The target is small ribosomal subunit protein bS6 from a Latescibacteria bacterium, a component of the bacterial ribosome, and the binder is a nanobody.

Target sequence: MQRIYEMVVVLDPQLEDEGREAAIGRIKDLLSARGGEVLSVEHWGVRRLAYEIRKRRQGYYILFFFRADGSTIPEFERNLNMDDAVLRHLIIVSEENPTAQEAA

Starting nanobody: QVQLVESGGGLVQAGGSLRLSCGASGTIFVLRNIGWYRQASGKQRELVASIYSNGRQSYADSVKGRFTISRDNAKNTVYLQMNSLKPEDTAVYYCKARGYDGLIKLEYWGQGTQVTVSS

Here is the predicted structure of the unmutated complex.
């Protein structure tokens, strides 16, 4: 059964635009290979980390909304953990639909 | 810890305007979805306006055309511009936000700001 998820990804802040787009592309490919789909990508930009990671005090934050079968999430997370561009991530089940058009 | 801080409430004559602000105290808090709610004495708290991080907005019918919600991405602050105020708008106004403190999404309520509209 597919659900909508929210995922915050923290990328290496030293990546240039092309490196960031490549990381986003890999994420999209991982999800689509398992029947999922990225619904939206929201760039939050460079922000301070609560603590240092790999001598970084900042990270480039991106919020993803995506649809996926919950059974595919563990493998997806393992792939994120192996991606050198990804410093941190956290996935939750979303109670929102970011693509919905407001009627009011 | 992250806290929401409302400001801009006060006493105003009918037909007047007020601008409420809601900001987060915290170094890495990122507002995601924010709503303004209000509670008049003796009534249930009701949703007035919402804004998503992508800029989409919604409004209660009772305030459409008079209230405008907006956000300032540079300041990570959300505003409620209240025009053409009526005595019926008198209430404590609360902001509620869901947002990220780093990687963790949390829900917060402000303590509220009083808006009083005299006839």

The site is a face of the target's strands and its neighbouring loops. It offers hydrophobic side chains (V8, W44, L63, F65, L90, I92), acidic ones (E6, E42, E96) and basic ones (R47, R48, R88). Numbering is sequential along each chain and follows no antibody scheme. All structures and binding outcomes here come from computation, with no experiment behind them. Each design is made from, and compared with, the best so far, called the incumbent. Substitutions are always in the nanobody.

Design 1 makes the CDR2 substitution R56V, and predicted affinity decreases sharply. The starting arginine hydrogen-bonds to the backbone of target A100 and rests against target E102. Valine is shorter and has no side-chain donor, so it cannot make that bond. The variant has no reliable pose, which suggests that the starting arrangement depends on this arginine.

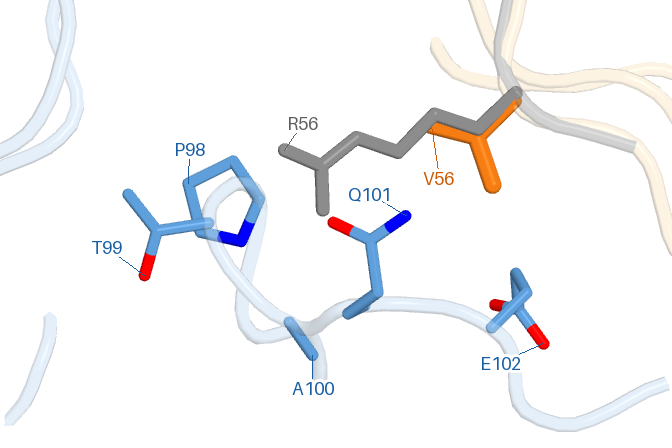
R56V, overlaid on the earlier pose, is shown with target residues P98 to E102, with the old side chain in gray, the new one in orange and the target's residues in blue. These views use one predicted model apiece and draw its polar contacts as dashes; only those that persist from model to model count as bonds in the text.

Design 2 combines R56V with G102D in CDR3 and underperforms in silico. The starting glycine only grazes target Y61. Aspartate adds a charge and restricts the backbone, but no placement of this variant is trustworthy enough to show what it touches. The pair does not make up for the loss of the arginine.

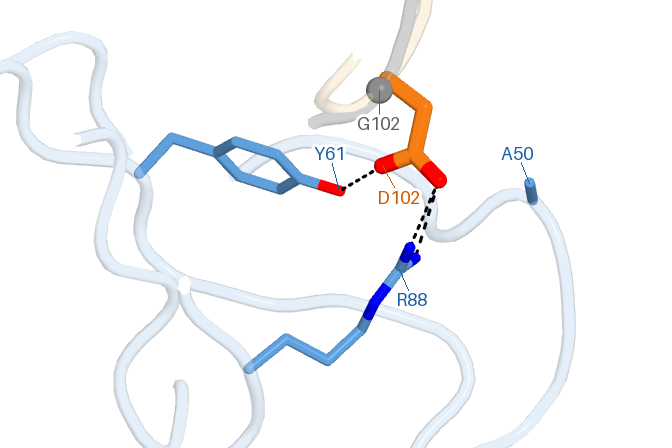
G102D is shown with target A50, Y61 and R88.

With R32N in CDR1 and Y59F in CDR2, design 3 is a poorer predicted binder. Nanobody R32 forms salt bridges with target E42 and E96 and lies against L63 and F65, whereas Y59 has no lasting target contact. A short, neutral asparagine would plausibly give up both the charge pairing and the packing, but the pose is uncertain and the substitutions are not separated.

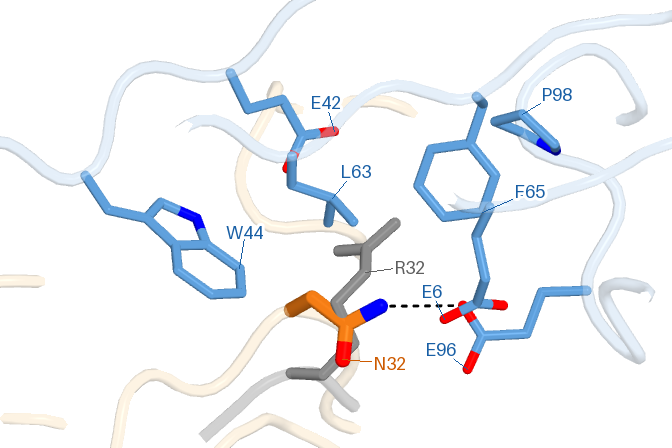
R32N is shown with target residues including E42, L63, F65 and E96.

Design 4 carries Y52F and N54S, both in CDR2, and predicted affinity decreases. In the incumbent, Y52 only brushes target E96 and N54 only brushes target P98. The changes remove a hydroxyl and shorten a polar side chain. Such marginal contacts do not explain the decline, and the variant cannot be docked with confidence.

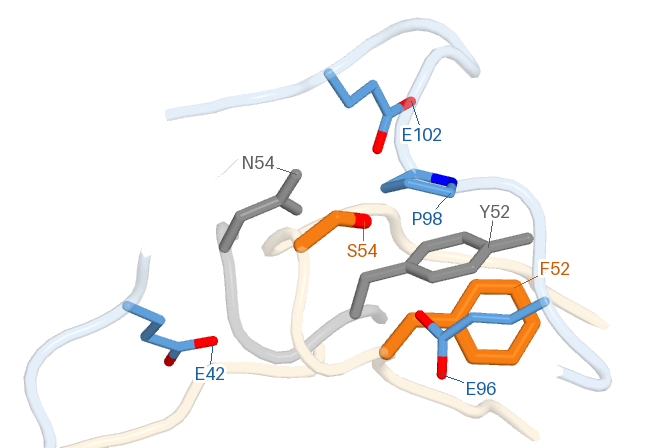
Y52F and N54S are shown with target E42, E96, P98 and E102.

Design 5, with Y59D and the CDR3 substitution I104G, also underperforms in silico and has no dependable pose. Nanobody Y59 makes no consistent contact, and I104 scarcely reaches target L90. Glycine may loosen CDR3, or aspartate may disturb the surroundings of position 59, but the contacts establish neither.

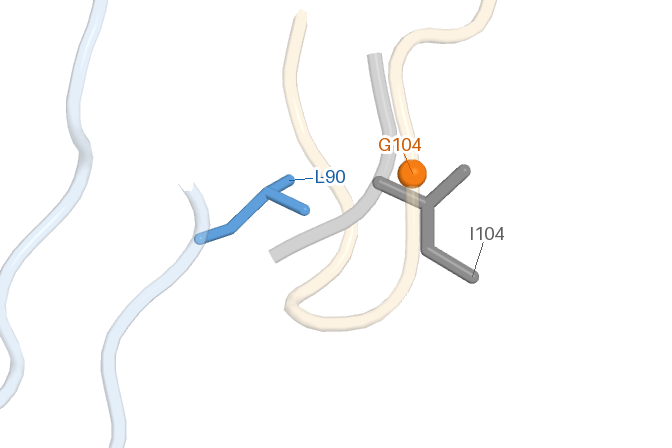
I104G is shown with target L90.

Design 6 pairs R32Y with R56V and outperforms the incumbent in silico. The tyrosine gives up the arginine's salt bridges but keeps the packing on target L63 and F65, adds W44, and both lies against and hydrogen-bonds to E96. An aromatic ring with a hydroxyl seems well suited to a hydrophobic patch bordered by acids. The pose shifts: V56 settles on target P98, and nanobody Y52 now meets target F65 and P98 and hydrogen-bonds to E96. In exchange, nanobody I28 leaves target R48, nanobody R98 loses its salt bridge to target E95, and nanobody Y100 leaves target L63.

Since R56V alone is strongly unfavourable, R32Y is what turns the result around, although it is never tested without the valine. Both substitutions are carried forward.

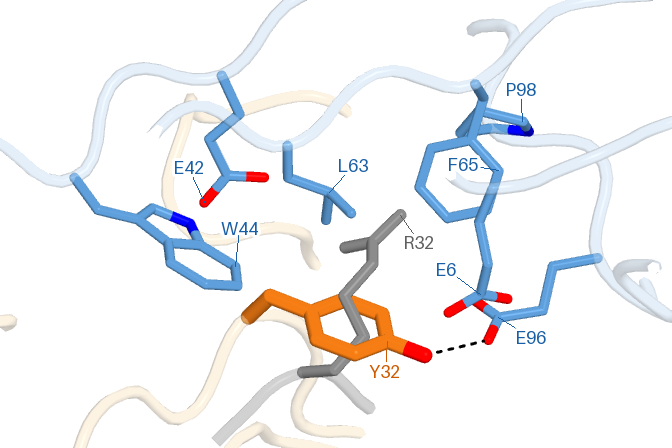
R32Y is shown with target residues including W44, L63, F65 and E96.

Design 7 introduces Y32S and Y59F and is a far poorer predicted binder. Serine barely reaches target L63 and E96, so the ring's packing and its hydrogen bond are gone. At position 59, only a faint touch on target E102 and A103 is lost. Position 32 is the likelier cause, though this pair alone cannot show it.

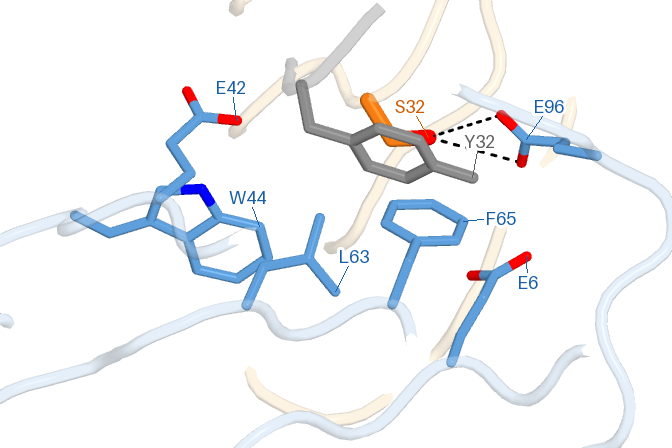
Y32S is shown with target residues including W44, L63, F65 and E96.

Design 8 changes only Y100S in CDR3, and predicted affinity falls steeply. Nanobody Y100 covers target V8 and W44 while hydrogen-bonding to E6. Serine retains a hydroxyl but lacks the ring that holds it out toward the acid and fills the hydrophobic space. No reliable pose remains, consistent with Y100 being an anchor.

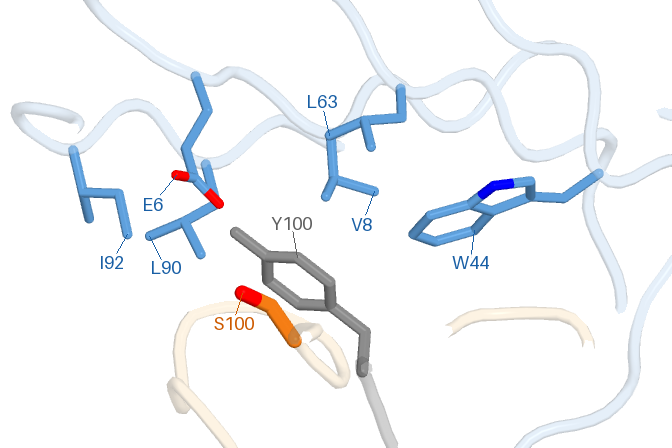
Y100S, overlaid on the earlier pose, is shown with target residues including E6, V8 and W44.

Design 9 makes S53A in CDR2 together with G102D and is a better predicted binder. Alanine gives up the serine's hydrogen bond to target E42 and keeps only slight contact. Where glycine merely skimmed target L49 and Y61, D102 forms a salt bridge with R88, hydrogen-bonds to Y61 and sits against A50. These new interactions are a plausible source of the gain, but neither substitution is tested alone. G102D is also part of design 2, where R32 is still present, so its value may depend on the background. Both substitutions enter the incumbent.

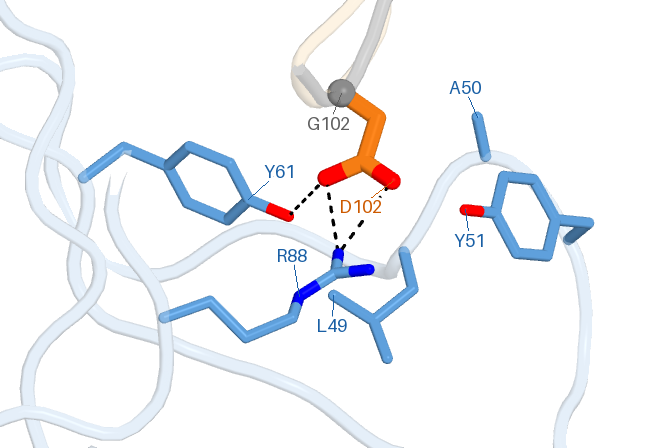
G102D is shown with target residues including A50, Y61 and R88.

With the single CDR2 substitution S58N, design 10 outperforms the incumbent in silico. Neither serine nor asparagine holds a stable contact with the target, so the contacts leave the improvement unexplained. S58N is kept.

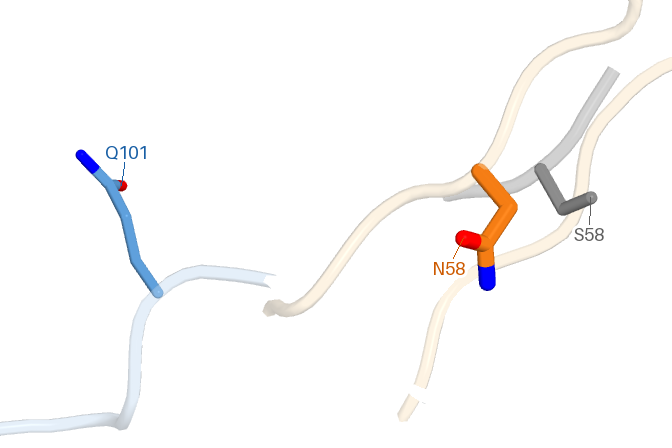
S58N is shown with target Q101.

Design 11 combines A53H with L103N in CDR3, and predicted affinity decreases greatly. Nanobody L103 nestles against target V8, R88 and L90, a largely nonpolar seat that should suit an amide poorly. Histidine meanwhile adds bulk where alanine just touches target E42. Either could be responsible, and the pose is too uncertain to tell.

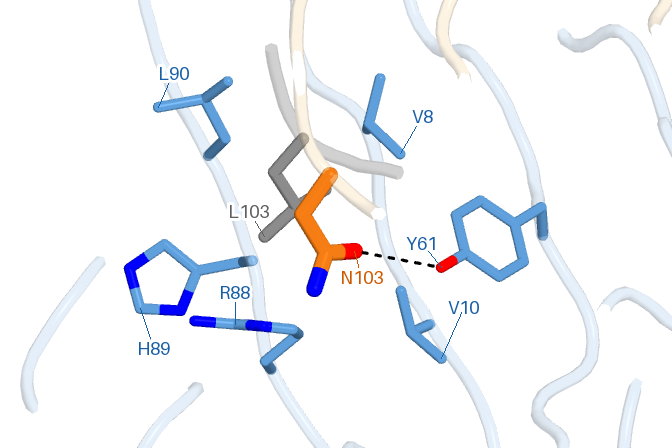
L103N is shown with target residues including V8, R88 and L90.

Design 12, carrying Y32R and L103M, underperforms in silico by a wide margin. The incumbent's Y32 hydrogen-bonds to target E6 and E96 and packs against W44 and L63. Arginine restores the salt bridges to E42 and E96 and contacts L63 and F65, but lets go of W44 and E6. Methionine keeps the leucine's partners and extends to target V10 and H89.

The pose shifts, recovering the starting contacts of nanobody R98 with target E95 and nanobody Y100 with target L63. However, nanobody Y52 loses target F65 and E96, and the backbone of nanobody F29 loses its hydrogen bond to target R47. Added salt bridges and a longer reach do not ensure a better prediction.

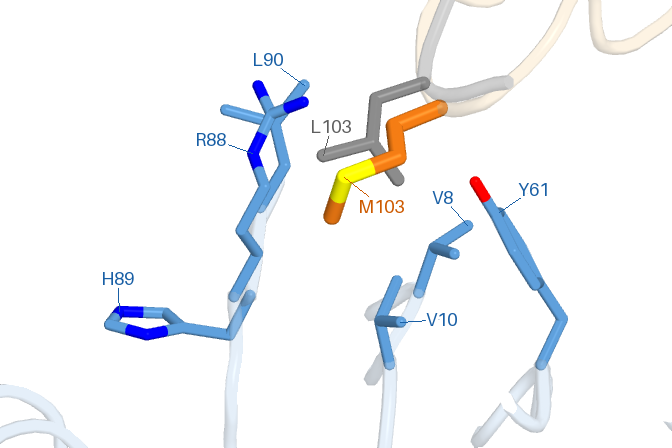
L103M is shown with target residues including V8, V10, R88, H89 and L90.

Design 13 makes F29I in CDR1 and R98N in CDR3 and is a much poorer predicted binder. Besides its backbone bond, nanobody F29 lays its ring against target R47 and Y61, while nanobody R98 pairs with target E96. Isoleucine lacks the flat aromatic face and asparagine lacks the charge. Both losses may matter, but no convincing pose emerges.

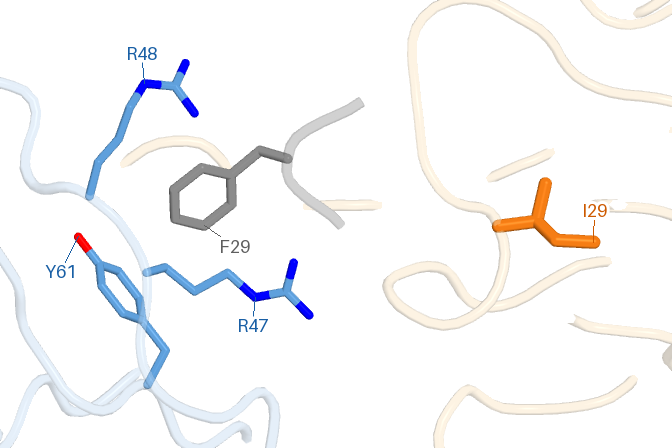
F29I, overlaid on the earlier pose, is shown with target R47, R48 and Y61.

In design 14, R98A and K105Y together bring a large decrease in predicted affinity. These CDR3 residues supply positive charge to the acidic part of the site: R98 bridges to target E96, and K105 to both E6 and E96. The variant cannot be placed reliably. Leaving those acids without charged partners is a likely reason, though the share of each substitution is unknown.

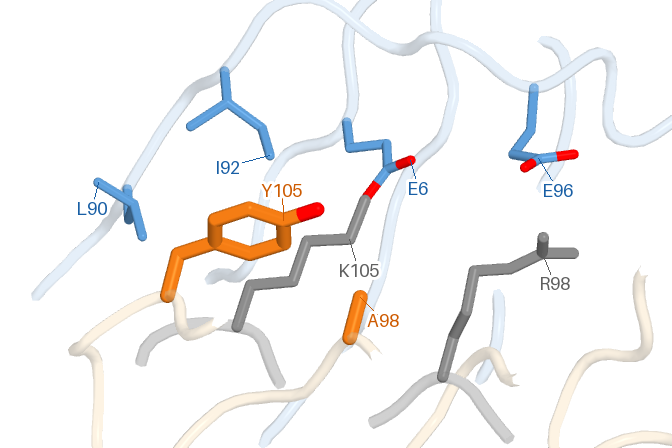
K105Y and R98A are shown with target E6, L90, I92 and E96.

Design 15 carries F29G and Y100H and strongly underperforms in silico. Glycine is left with a glancing contact to target R47, without the backbone bond or the packing on Y61. Histidine preserves the hydrogen bond to target E6 and the packing on V8 and W44. Elsewhere, nanobody Y32 trades target W44 for F65, nanobody N54 leaves target E42, and nanobody K105 loses its bridge to target E96. The more visible damage is at position 29, but that does not clear the histidine.

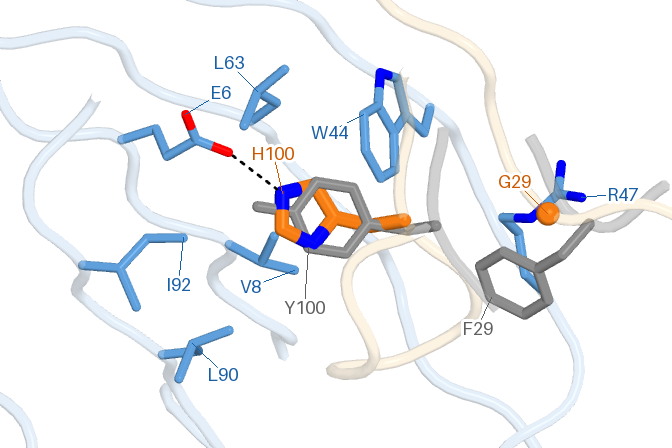
Y100H and F29G are shown with target residues including E6, V8, W44 and R47.

Design 16 makes Y32A alone and is a far poorer predicted binder. Alanine touches only target F65, abandoning the hydrogen bonds to E6 and E96 and the packing on W44 and L63. The pose shifts, bringing nanobody I28 onto target R47 and nanobody L31 onto target W44, while nanobody F29 loses target R47 and Y61. This isolates the importance of Y32 and suggests that it also holds the rest of CDR1 in register.

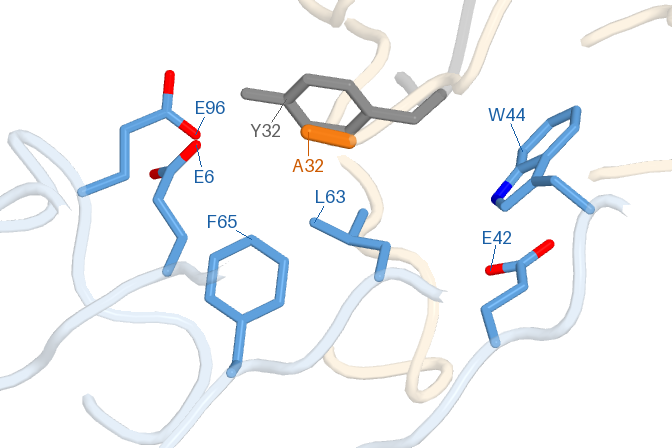
Y32A is shown with target residues including E6, W44, L63, F65 and E96.

With Y52H and R98F, design 17 shows a steep drop in predicted affinity. Histidine stays on target F65 but loses P98, and its hydrogen bond goes to E42 instead of E96. Phenylalanine still lies against target E96 but cannot form a salt bridge. As the pose moves, nanobody V56 meets target Q101 and nanobody F29 comes away from target R47 and Y61. Both substitutions remove polar links to E96, which may explain the result.

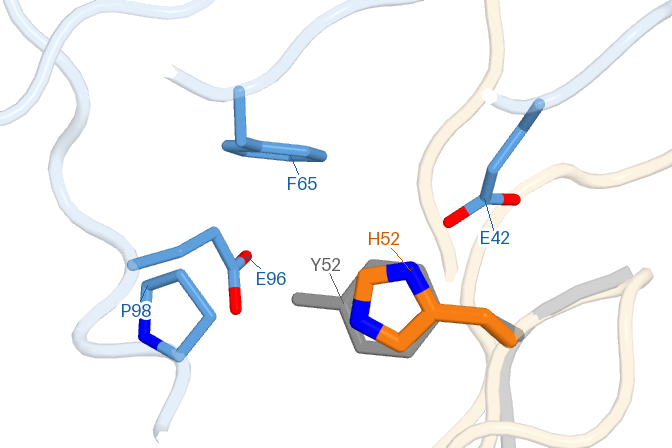
Y52H is shown with target E42, F65, E96 and P98.

Design 18 combines Y100H and L103T and underperforms heavily in silico, with no trustworthy pose. Both original residues cover target V8, with Y100 also on W44 and L103 on R88 and L90. Smaller, more polar replacements probably leave this hydrophobic stretch poorly covered.

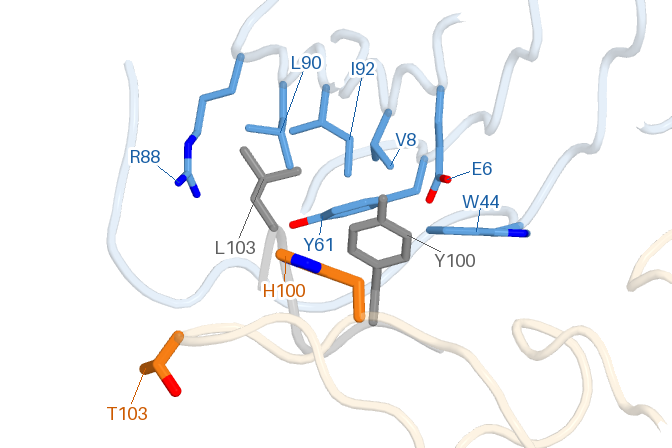
Y100H and L103T, overlaid on the earlier pose, are shown with target residues including V8, W44, R88 and L90.

Design 19 makes D101T in CDR3, and predicted affinity decreases. Neither side chain has a persistent target contact, so the interface gives no explanation. An effect on loop shape or overall charge is possible but unproven.

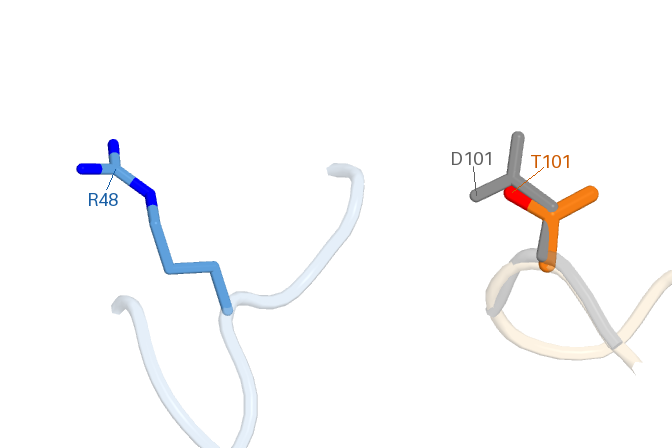
D101T is shown with target R48.

The best design overall is design 10, which carries R32Y, S53A, R56V, S58N and G102D. It is a far better predicted binder than the starting nanobody, and its interface is modelled with confidence.

Final nanobody: QVQLVESGGGLVQAGGSLRLSCGASGTIFVLYNIGWYRQASGKQRELVASIYANGVQNYADSVKGRFTISRDNAKNTVYLQMNSLKPEDTAVYYCKARGYDDLIKLEYWGQGTQVTVSS

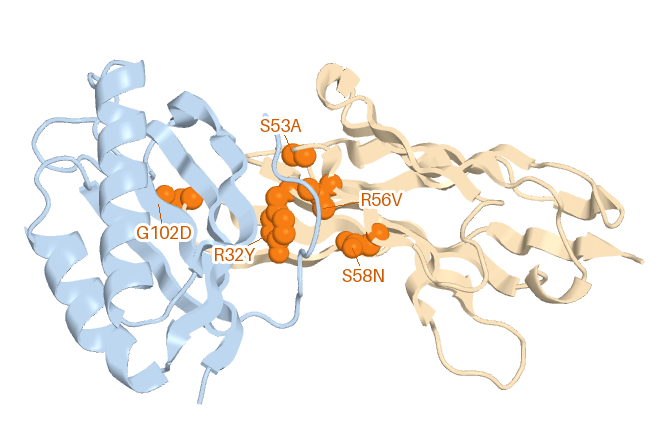
The whole final complex is shown with the target in pale blue, the nanobody in pale orange and the side chains that differ from the start as orange spheres.

For this target, the predictions favour aromatic side chains that cover the hydrophobic face while offering a hydroxyl to the acids at its edge. The clearest cases are nanobody Y32, on target W44 and L63 with bonds to E6 and E96, and nanobody Y100, on target V8 and W44 with a bond to E6. Nanobody Y52 follows the same pattern at target F65, P98 and E96, though it is only ever changed alongside another residue.

Also on evidence from paired substitutions, the predictions favour an aromatic ring at nanobody position 29 against target R47 and Y61, and leucine at 103 against target V8, R88 and L90. They favour positive charges at nanobody 98 and 105 for the acidic patch of target E6 and E96, and aspartate at 102 facing target R88 and Y61. Nanobody N58 and D101 are preferred to the alternatives tried, despite having no stable contact.

The changes to avoid are shrinking the tyrosines at nanobody 32 or 100, stripping the positive charges from CDR3, and making position 103 polar. Valine at 56 appears in a favoured design only alongside Y32, so the predictions support keeping the two together.